# Side-chain changes in a nanobody against Cmr5

The target is the CRISPR type III-B/RAMP module-associated protein Cmr5 from Chromatiales.

Target sequence: MSQIRSHQLAKAAFERVQARSKPQFEACQKAYGALAHKLPVLILQHGLAQATGFLLAKGKDEHIALLNDLAQVLGVPSSGNGDGEALHQRIIEADAAKTMLLTRQALDASGWLKRYVQGVLKVDATGESSFESAAGAE

Starting nanobody, numbered sequentially along the chain: EVQLVESGGGLVQPGRSLTLSCAASGFIFSKYIMGWYRQAPGKQRELVAAIYDESTSYADSVKGRFTISRDNAKNSIYLQMNSLRPEDTALYYCAAGRAAYDDTFGYWGQGTQVTVSS

Co-folded model of the target and the binder:
């Protein structure tokens, strides 16, 4: 049961990060990846509501993309590209027990997104490609 | 209403240069990924170059020869095409989209023709 859910979580994160590797999103990968590396720490330091609220309020394409991806990995029901706002609404309406559960799930999800950003997109914590120094070509 | 208007296409000899422009209106320009696509006769449309903020990306076939740039004050992007080759002949489209949406660019221009021949 928990092992199957863990595989579903990892699969969802992998699929979202793979979508970011498509050629039309390549120019956005550095910004998205840098933000994805910061997200687990933002949640730990400021709490889930403030972390997701920051993404929604900042509102640049990479902020909304990451928030929507987090929502999809967490299985938040969606009617389209507004998943991140629905996730934030669920978080701010949650009682203490639900907040603890959502925070643990969000830390796991953001950890998978961070790992796949580094492994699939090859974007490190500074937002630079890990292939830049090795190949000299991008 | 969203509008993307390309200009600067034409007939040029191989080895020469050409600059394409795209003027955008009807959306918050700085929030969008902007790109140039091209479609040669009988081929599928392909991404040539894209720009978001100050980050750029290029198709392998044009890397080192083409440069995309953007001017947020003019809501415009440009494609500097150097060392043009006959295989660069295509209808060039300006496109705009956001990573937060699906992988389909939502807005397209009508295109400007670039023909490279002697």

The structures and binding effects described here, however plausible, are computed predictions rather than measurements.

## 1. I51L+A99N

The binder's Ile51, in CDR2, grazes target Ala27. Ala99, in CDR3, rests against target Phe25 and hydrogen-bonds through its backbone to Arg20 and Asp61.

Predicted binding deteriorates sharply after I51L+A99N, so the starting design remains the current lead. No reliable pose emerges. Asparagine may crowd the backbone bonds, although either change could be responsible.

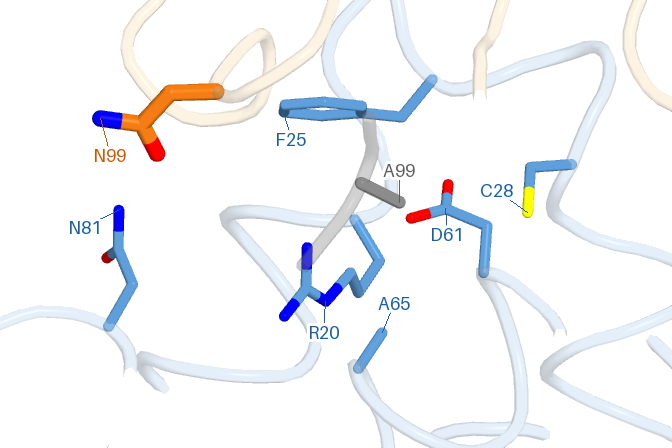
A99N is overlaid on the earlier pose, with the old side chain gray, the new one orange, and target residues including Arg20, Phe25 and Asp61 blue. The close-ups each come from a single predicted structure, whose polar contacts are dashed; the description keeps to bonds found in a majority of the models.

## 2. Y52N+Y101L

The binder's Tyr52 lies against target Ala27, Cys28, Asp61 and Glu62, hydrogen-bonding to Glu62 and the Asp61 backbone. Binder Tyr101 leans on target Asn81.

Against the current lead, this design is predicted to be far worse. Its placement is uncertain, but asparagine is probably too short to span the surface that Tyr52 covers.

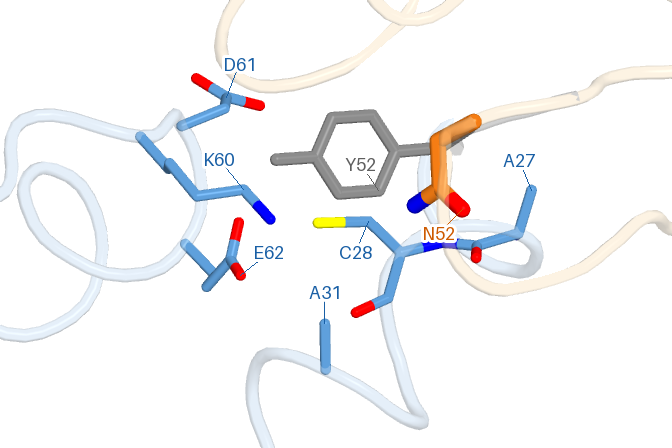
Y52N is overlaid on the earlier pose beside target Ala27, Cys28, Asp61 and Glu62.

## 3. S57Y+D103G

The binder's Ser57 sits against target Glu26, while Asp103 only brushes target Phe25.

Here is what the pair does: it greatly lowers predicted affinity. The new contacts cannot be assigned. A bulky ring at 57 might clash, or glycine might make CDR3 too flexible.

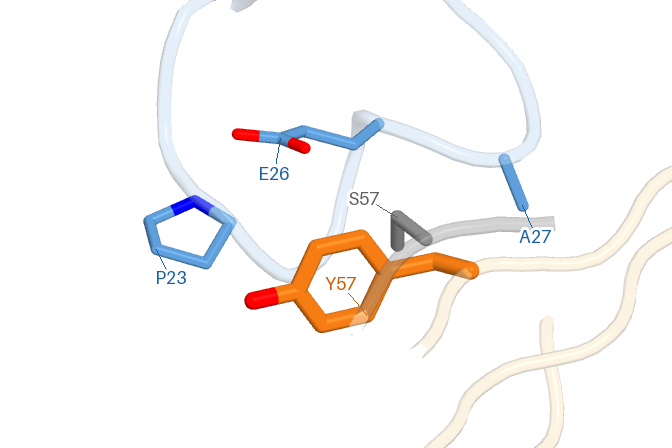
S57Y is shown with target Pro23, Glu26 and Ala27.

## 4. Y52N+Y101S

Asparagine again replaces binder Tyr52, which spans target Ala27, Cys28, Asp61 and Glu62. This time Tyr101, beside target Asn81, becomes serine.

After these changes, the binder is expected to show a large loss in affinity, and it has no dependable pose. Two similar results with different residues at 101 point toward the shared Y52N, without isolating it.

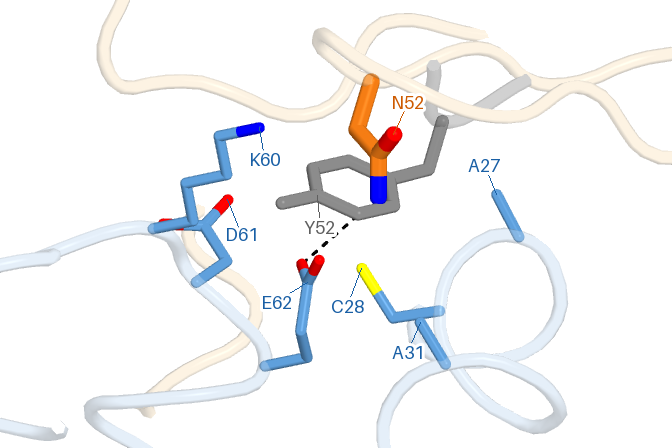
Y52N appears among target Ala27, Cys28, Asp61 and Glu62.

## 5. T56S+Y101H

The binder's Thr56, in CDR2, skims target Ala27, and Tyr101 contacts target Asn81.

Modelled binding improves after T56S+Y101H, and this design becomes the current lead. Ser56 still only skims Ala27, while His101 has no lasting contact with the target. These contacts do not explain the gain.

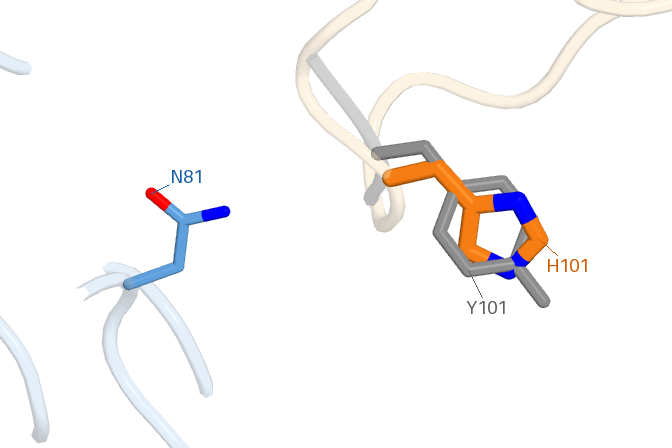
Y101H is shown with target Asn81.

## 6. I33V+S55R

The binder's Ile33, in CDR1, makes a nonpolar contact with target Cys28. Ser55 lightly touches target Ala27.

The computed comparison puts this design far below the current lead, with no trustworthy pose. Valine may leave a gap beside Cys28, or the long, charged arginine may fit poorly near Ala27.

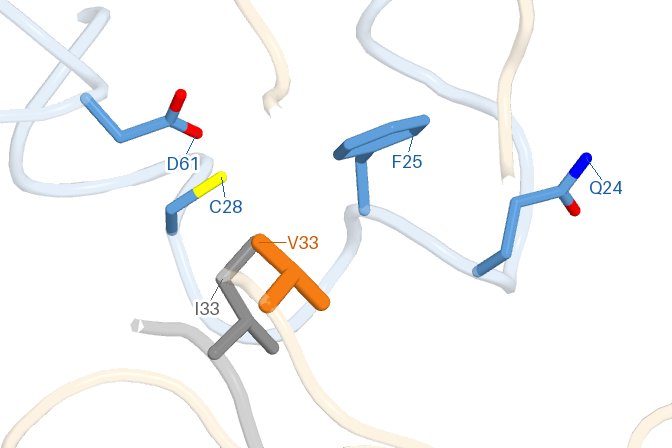
I33V appears with target Gln24, Phe25, Cys28 and Asp61.

## 7. S55Y+R98S

The binder's Ser55 grazes target Ala27. Arg98, in CDR3, lies along target Asp61 and forms a salt bridge with it.

Together, the changes lower predicted affinity steeply. The complex cannot be modelled with confidence. Serine has neither the charge nor the reach of arginine, which is a plausible cause, though the bulk of Tyr55 may contribute.

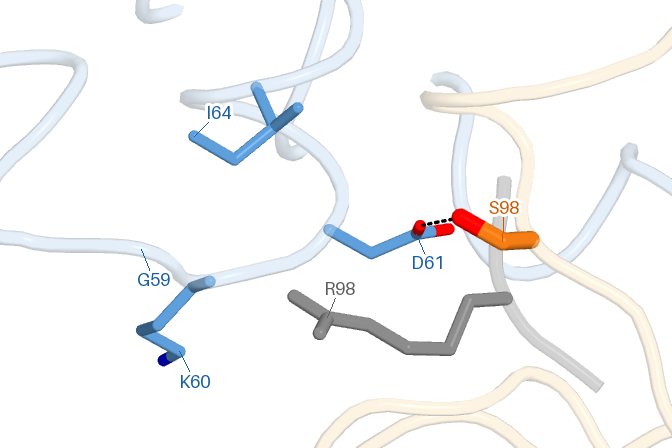
R98S is shown with target Gly59, Lys60, Asp61 and Ile64.

## 8. R98T+D102T

Both binder residues form salt bridges: Arg98 with target Asp61, and Asp102 with target Arg16 and Arg20.

After R98T+D102T, the binder is expected to lose affinity relative to the current lead. Thr98 hydrogen-bonds to Asp61, while Thr102 hydrogen-bonds to Arg16 and touches target Ala19, Arg20 and Phe25. Binder Ala99 and Ala100 lose their packing against target Phe25 and Ala65, respectively. The new neutral contacts apparently do not make up for the lost charge pairing and packing.

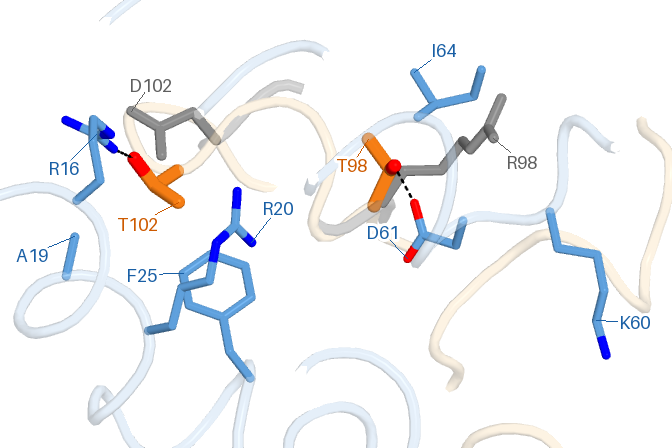
R98T+D102T appears with target Arg16, Arg20, Phe25 and Asp61.

## 9. A50M+A99K

The binder's Ala50 just reaches target Ala27. Ala99 contacts target Phe25, with its backbone bonded to Arg20 and Asp61.

Predicted binding deteriorates severely with this pair, and no convincing pose results. Both designs that enlarge residue 99 fare badly, suggesting limited room there, although each carries a second change.

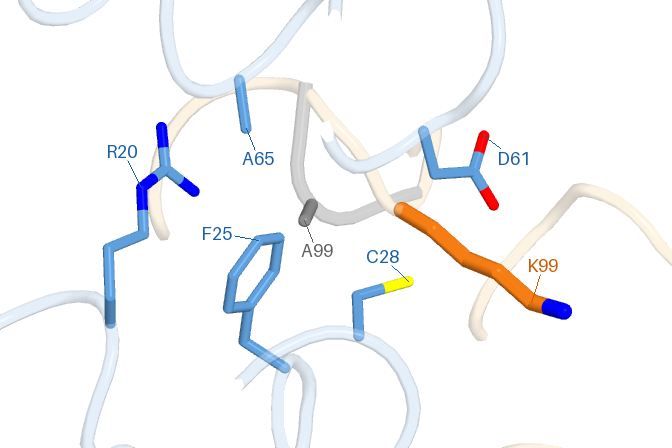
A99K is shown among target Arg20, Phe25, Cys28 and Asp61.

## 10. G97L

The binder's Gly97, in CDR3, has no side chain and makes no persistent contact with the target.

Set against the current lead, G97L is predicted to be better, and it is carried forward. Leu97 packs against target Gln24, which binder Phe105 no longer does, and binder Asp103 gains a salt bridge to target Lys22. Leucine probably fills space that glycine leaves empty, and it may also steady the loop.

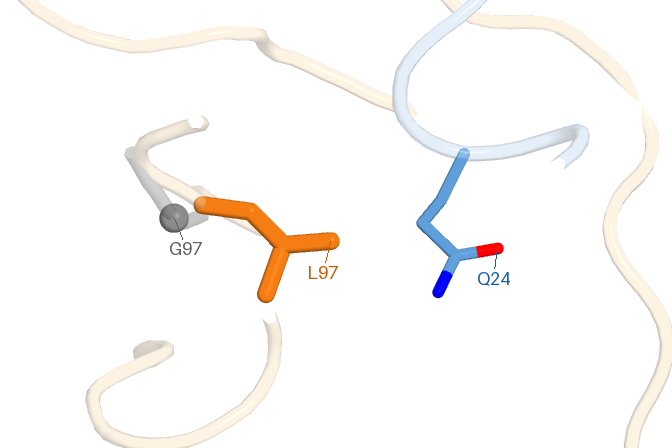
G97L is shown beside target Gln24.

## 11. A100R

The binder's Ala100 nestles against Ile64 and Ala65 on a target helix, and its backbone hydrogen-bonds to target Asp61 and Asn68.

Here is the effect of A100R: it lowers computed affinity by a wide margin. Arg100 forms a salt bridge with Asp61, touches Ile64 and bonds to the backbone of target Gly59. However, its own backbone bonds disappear, and binder Tyr52 loses its hold on Asp61. The added salt bridge seems to cost more than it returns.

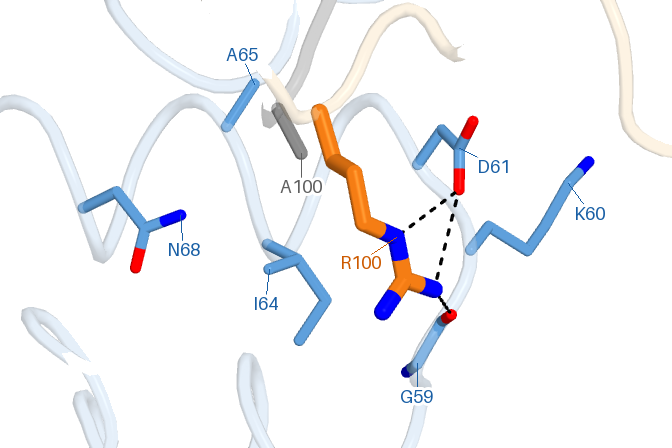
A100R appears with target Gly59, Asp61, Ile64 and Asn68.

## 12. H101Y+D102P

The binder's His101, which lacks a stable target contact, returns to tyrosine. Proline replaces Asp102, the salt-bridge partner of target Arg16 and Arg20.

After these changes, the binder shows a predicted gain in affinity and becomes the current lead. Pro102 rests on target Phe25, while Tyr101 only brushes target Ile64, Asn68 and Asn81. Binder Ala99 switches from Phe25 to target Cys28, and Asp103 loses its bridge to target Lys22. Proline may help by stiffening CDR3 and offering the aromatic ring a nonpolar surface, but its share of the gain is not isolated.

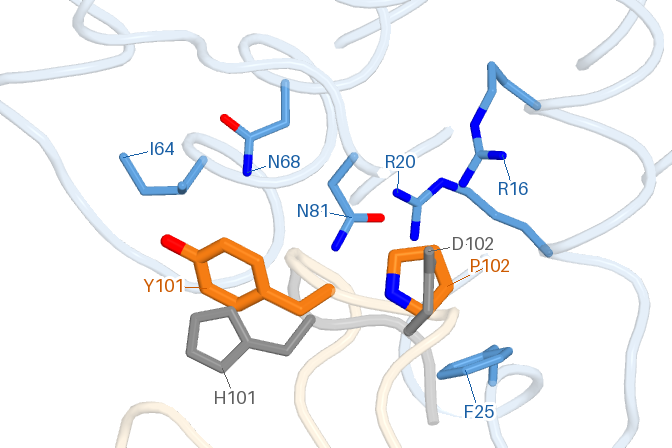
H101Y+D102P is shown with target Arg16, Arg20, Phe25 and Asn81.

## 13. Y52H+A100W

The binder's Tyr52 and Ala100 both hydrogen-bond to target Asp61. Tyr52 also covers target Ala27, Cys28 and Glu62, while Ala100 meets Ile64, Ala65 and Asn68.

Modelled binding deteriorates greatly after Y52H+A100W, leaving the pose unresolved. Histidine may fall short of tyrosine's partners, and tryptophan may be too large to sit against the helix.

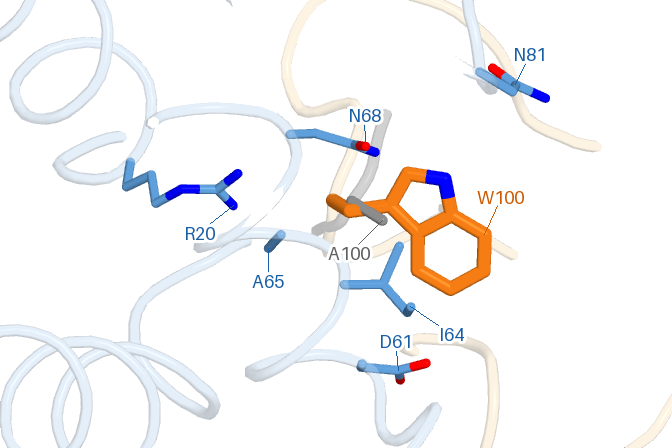
A100W appears among target Asp61, Ile64, Ala65 and Asn68.

## 14. I33Y+S55I

In the current lead, Ile33 touches both Phe25 and Cys28 of the target, and Ser55 skims target Ala27.

By comparison, this design is predicted to be much worse. Tyr33 and Ile55 both settle against Ala27, and binder Pro102 adds contacts with target Ala19 and Arg20. Losing isoleucine's fit against Phe25 and Cys28 may outweigh these additions, though Ile55 could share the blame.

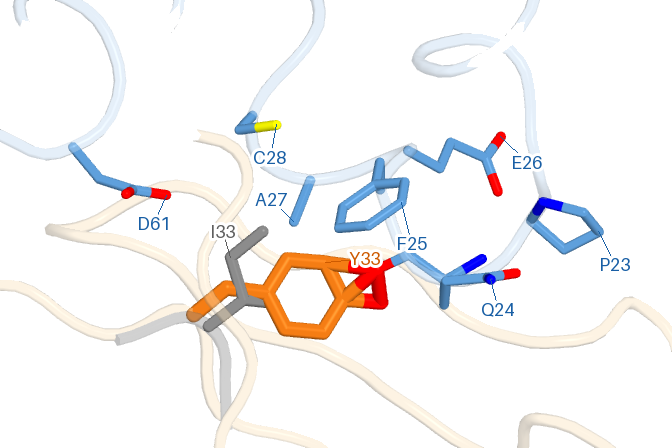
I33Y is shown with target Phe25, Ala27 and Cys28.

## 15. S55V+A100Y

The binder's Ser55 grazes target Ala27. Ala100 contacts target Ile64 and Ala65 and makes backbone bonds to Asp61 and Asn68.

The pair leaves predicted affinity about unchanged, and the current lead stays. The binder shifts: Val55 meets Ala27, and Tyr100 lies against target Cys28, Tyr32, Asp61 and Glu62, with a backbone bond to Arg20. Binder Tyr52 loses its hydrogen bonds, while binder Lys31 gains a salt bridge to Asp61. The gains and losses appear to cancel.

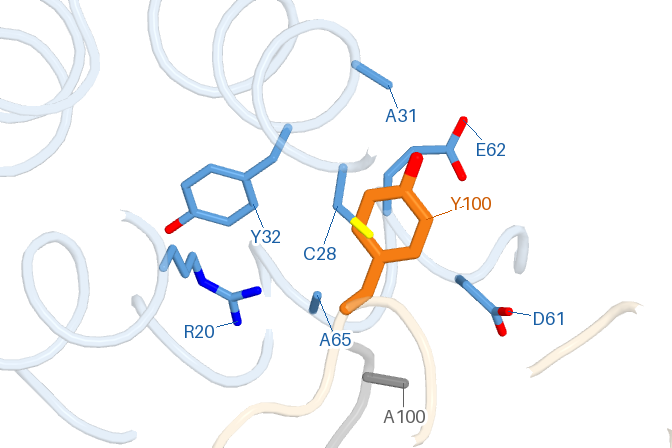
A100Y is shown near target Arg20, Cys28, Tyr32 and Asp61, with the old binder overlaid on the new pose.

## 16. R98H

Histidine replaces binder Arg98, which packs against target Asp61 and pairs with its charge.

After R98H, the binder is expected to show a large loss in affinity. His98 makes only a hydrogen bond to Asp61. Because histidine is shorter and mostly neutral, this single change suggests that arginine's reach and charge matter.

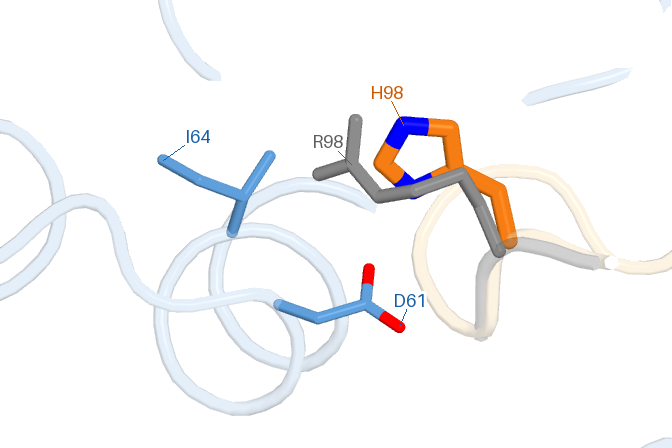
R98H appears beside target Asp61 and Ile64.

## 17. A100H

The binder's Ala100 presents its methyl group to target Ile64 and Ala65 and its backbone to Asp61 and Asn68.

Computed binding deteriorates sharply after A100H. His100 contacts target Cys28, Asp61, Glu62 and Ala65, its backbone bonds to Arg20 instead, and binder Tyr52 loses its hydrogen bonds. The Tyr100 design tolerates similar losses, so they cannot be the whole explanation. Its larger ring or the accompanying Val55 may provide compensation that is missing here.

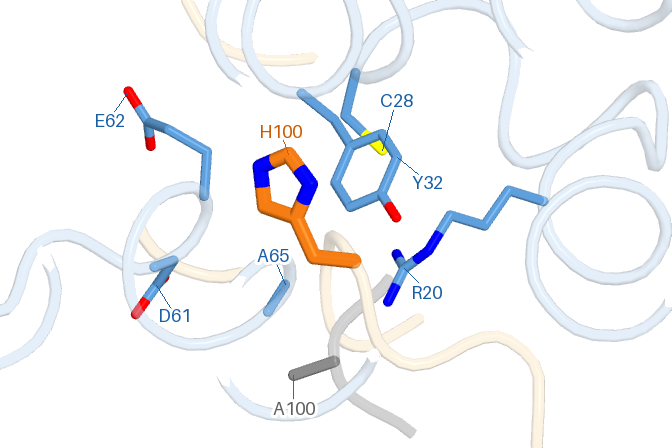
A100H is shown near target Arg20, Cys28, Asp61 and Glu62, with the old binder overlaid on the new pose.

## 18. R98K

Lysine, also positively charged, replaces binder Arg98, the salt-bridge partner of target Asp61.

Relative to the current lead, R98K is predicted to be worse. Lys98 still touches Asp61 but forms no salt bridge. Charge alone seems insufficient, and arginine's flat guanidinium group probably meets the carboxylate at a better angle.

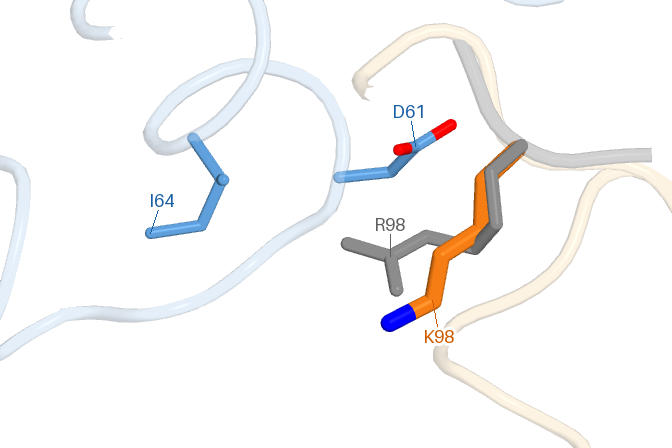
R98K is shown with target Asp61 and Ile64.

## What Cmr5 wants from a binder

The best overall is design 12, which is predicted to bind far better than the start. It carries T56S+G97L+D102P, with position 101 back to tyrosine.

Final sequence: EVQLVESGGGLVQPGRSLTLSCAASGFIFSKYIMGWYRQAPGKQRELVAAIYDESSSYADSVKGRFTISRDNAKNSIYLQMNSLRPEDTALYYCAALRAAYPDTFGYWGQGTQVTVSS

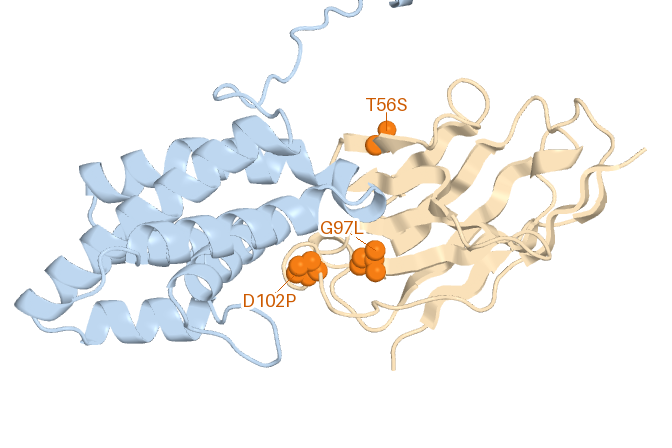
The final complex shows the target in pale blue and the binder in pale orange, with side chains that differ from the start as orange spheres.

The predictions favor a binder that surrounds target Asp61 with tyrosine at 52, arginine at 98 and the backbones of alanines at 99 and 100. They also favor nonpolar side chains along a neighboring target helix: binder Ile33 against Phe25 and Cys28, Leu47 against Pro23, Leu97 against Gln24 and Pro102 against Phe25. Binder Ser57 adds a contact with target Glu26, and Asp103 forms a salt bridge with target Arg16.

The predictions argue against replacing Arg98, even with lysine, and against arginine or histidine at 100, where tyrosine only breaks even alongside S55V in a shifted pose. Replacing Ile33 or Tyr52 and enlarging Ala99 also look unfavorable, although that evidence comes only from paired changes.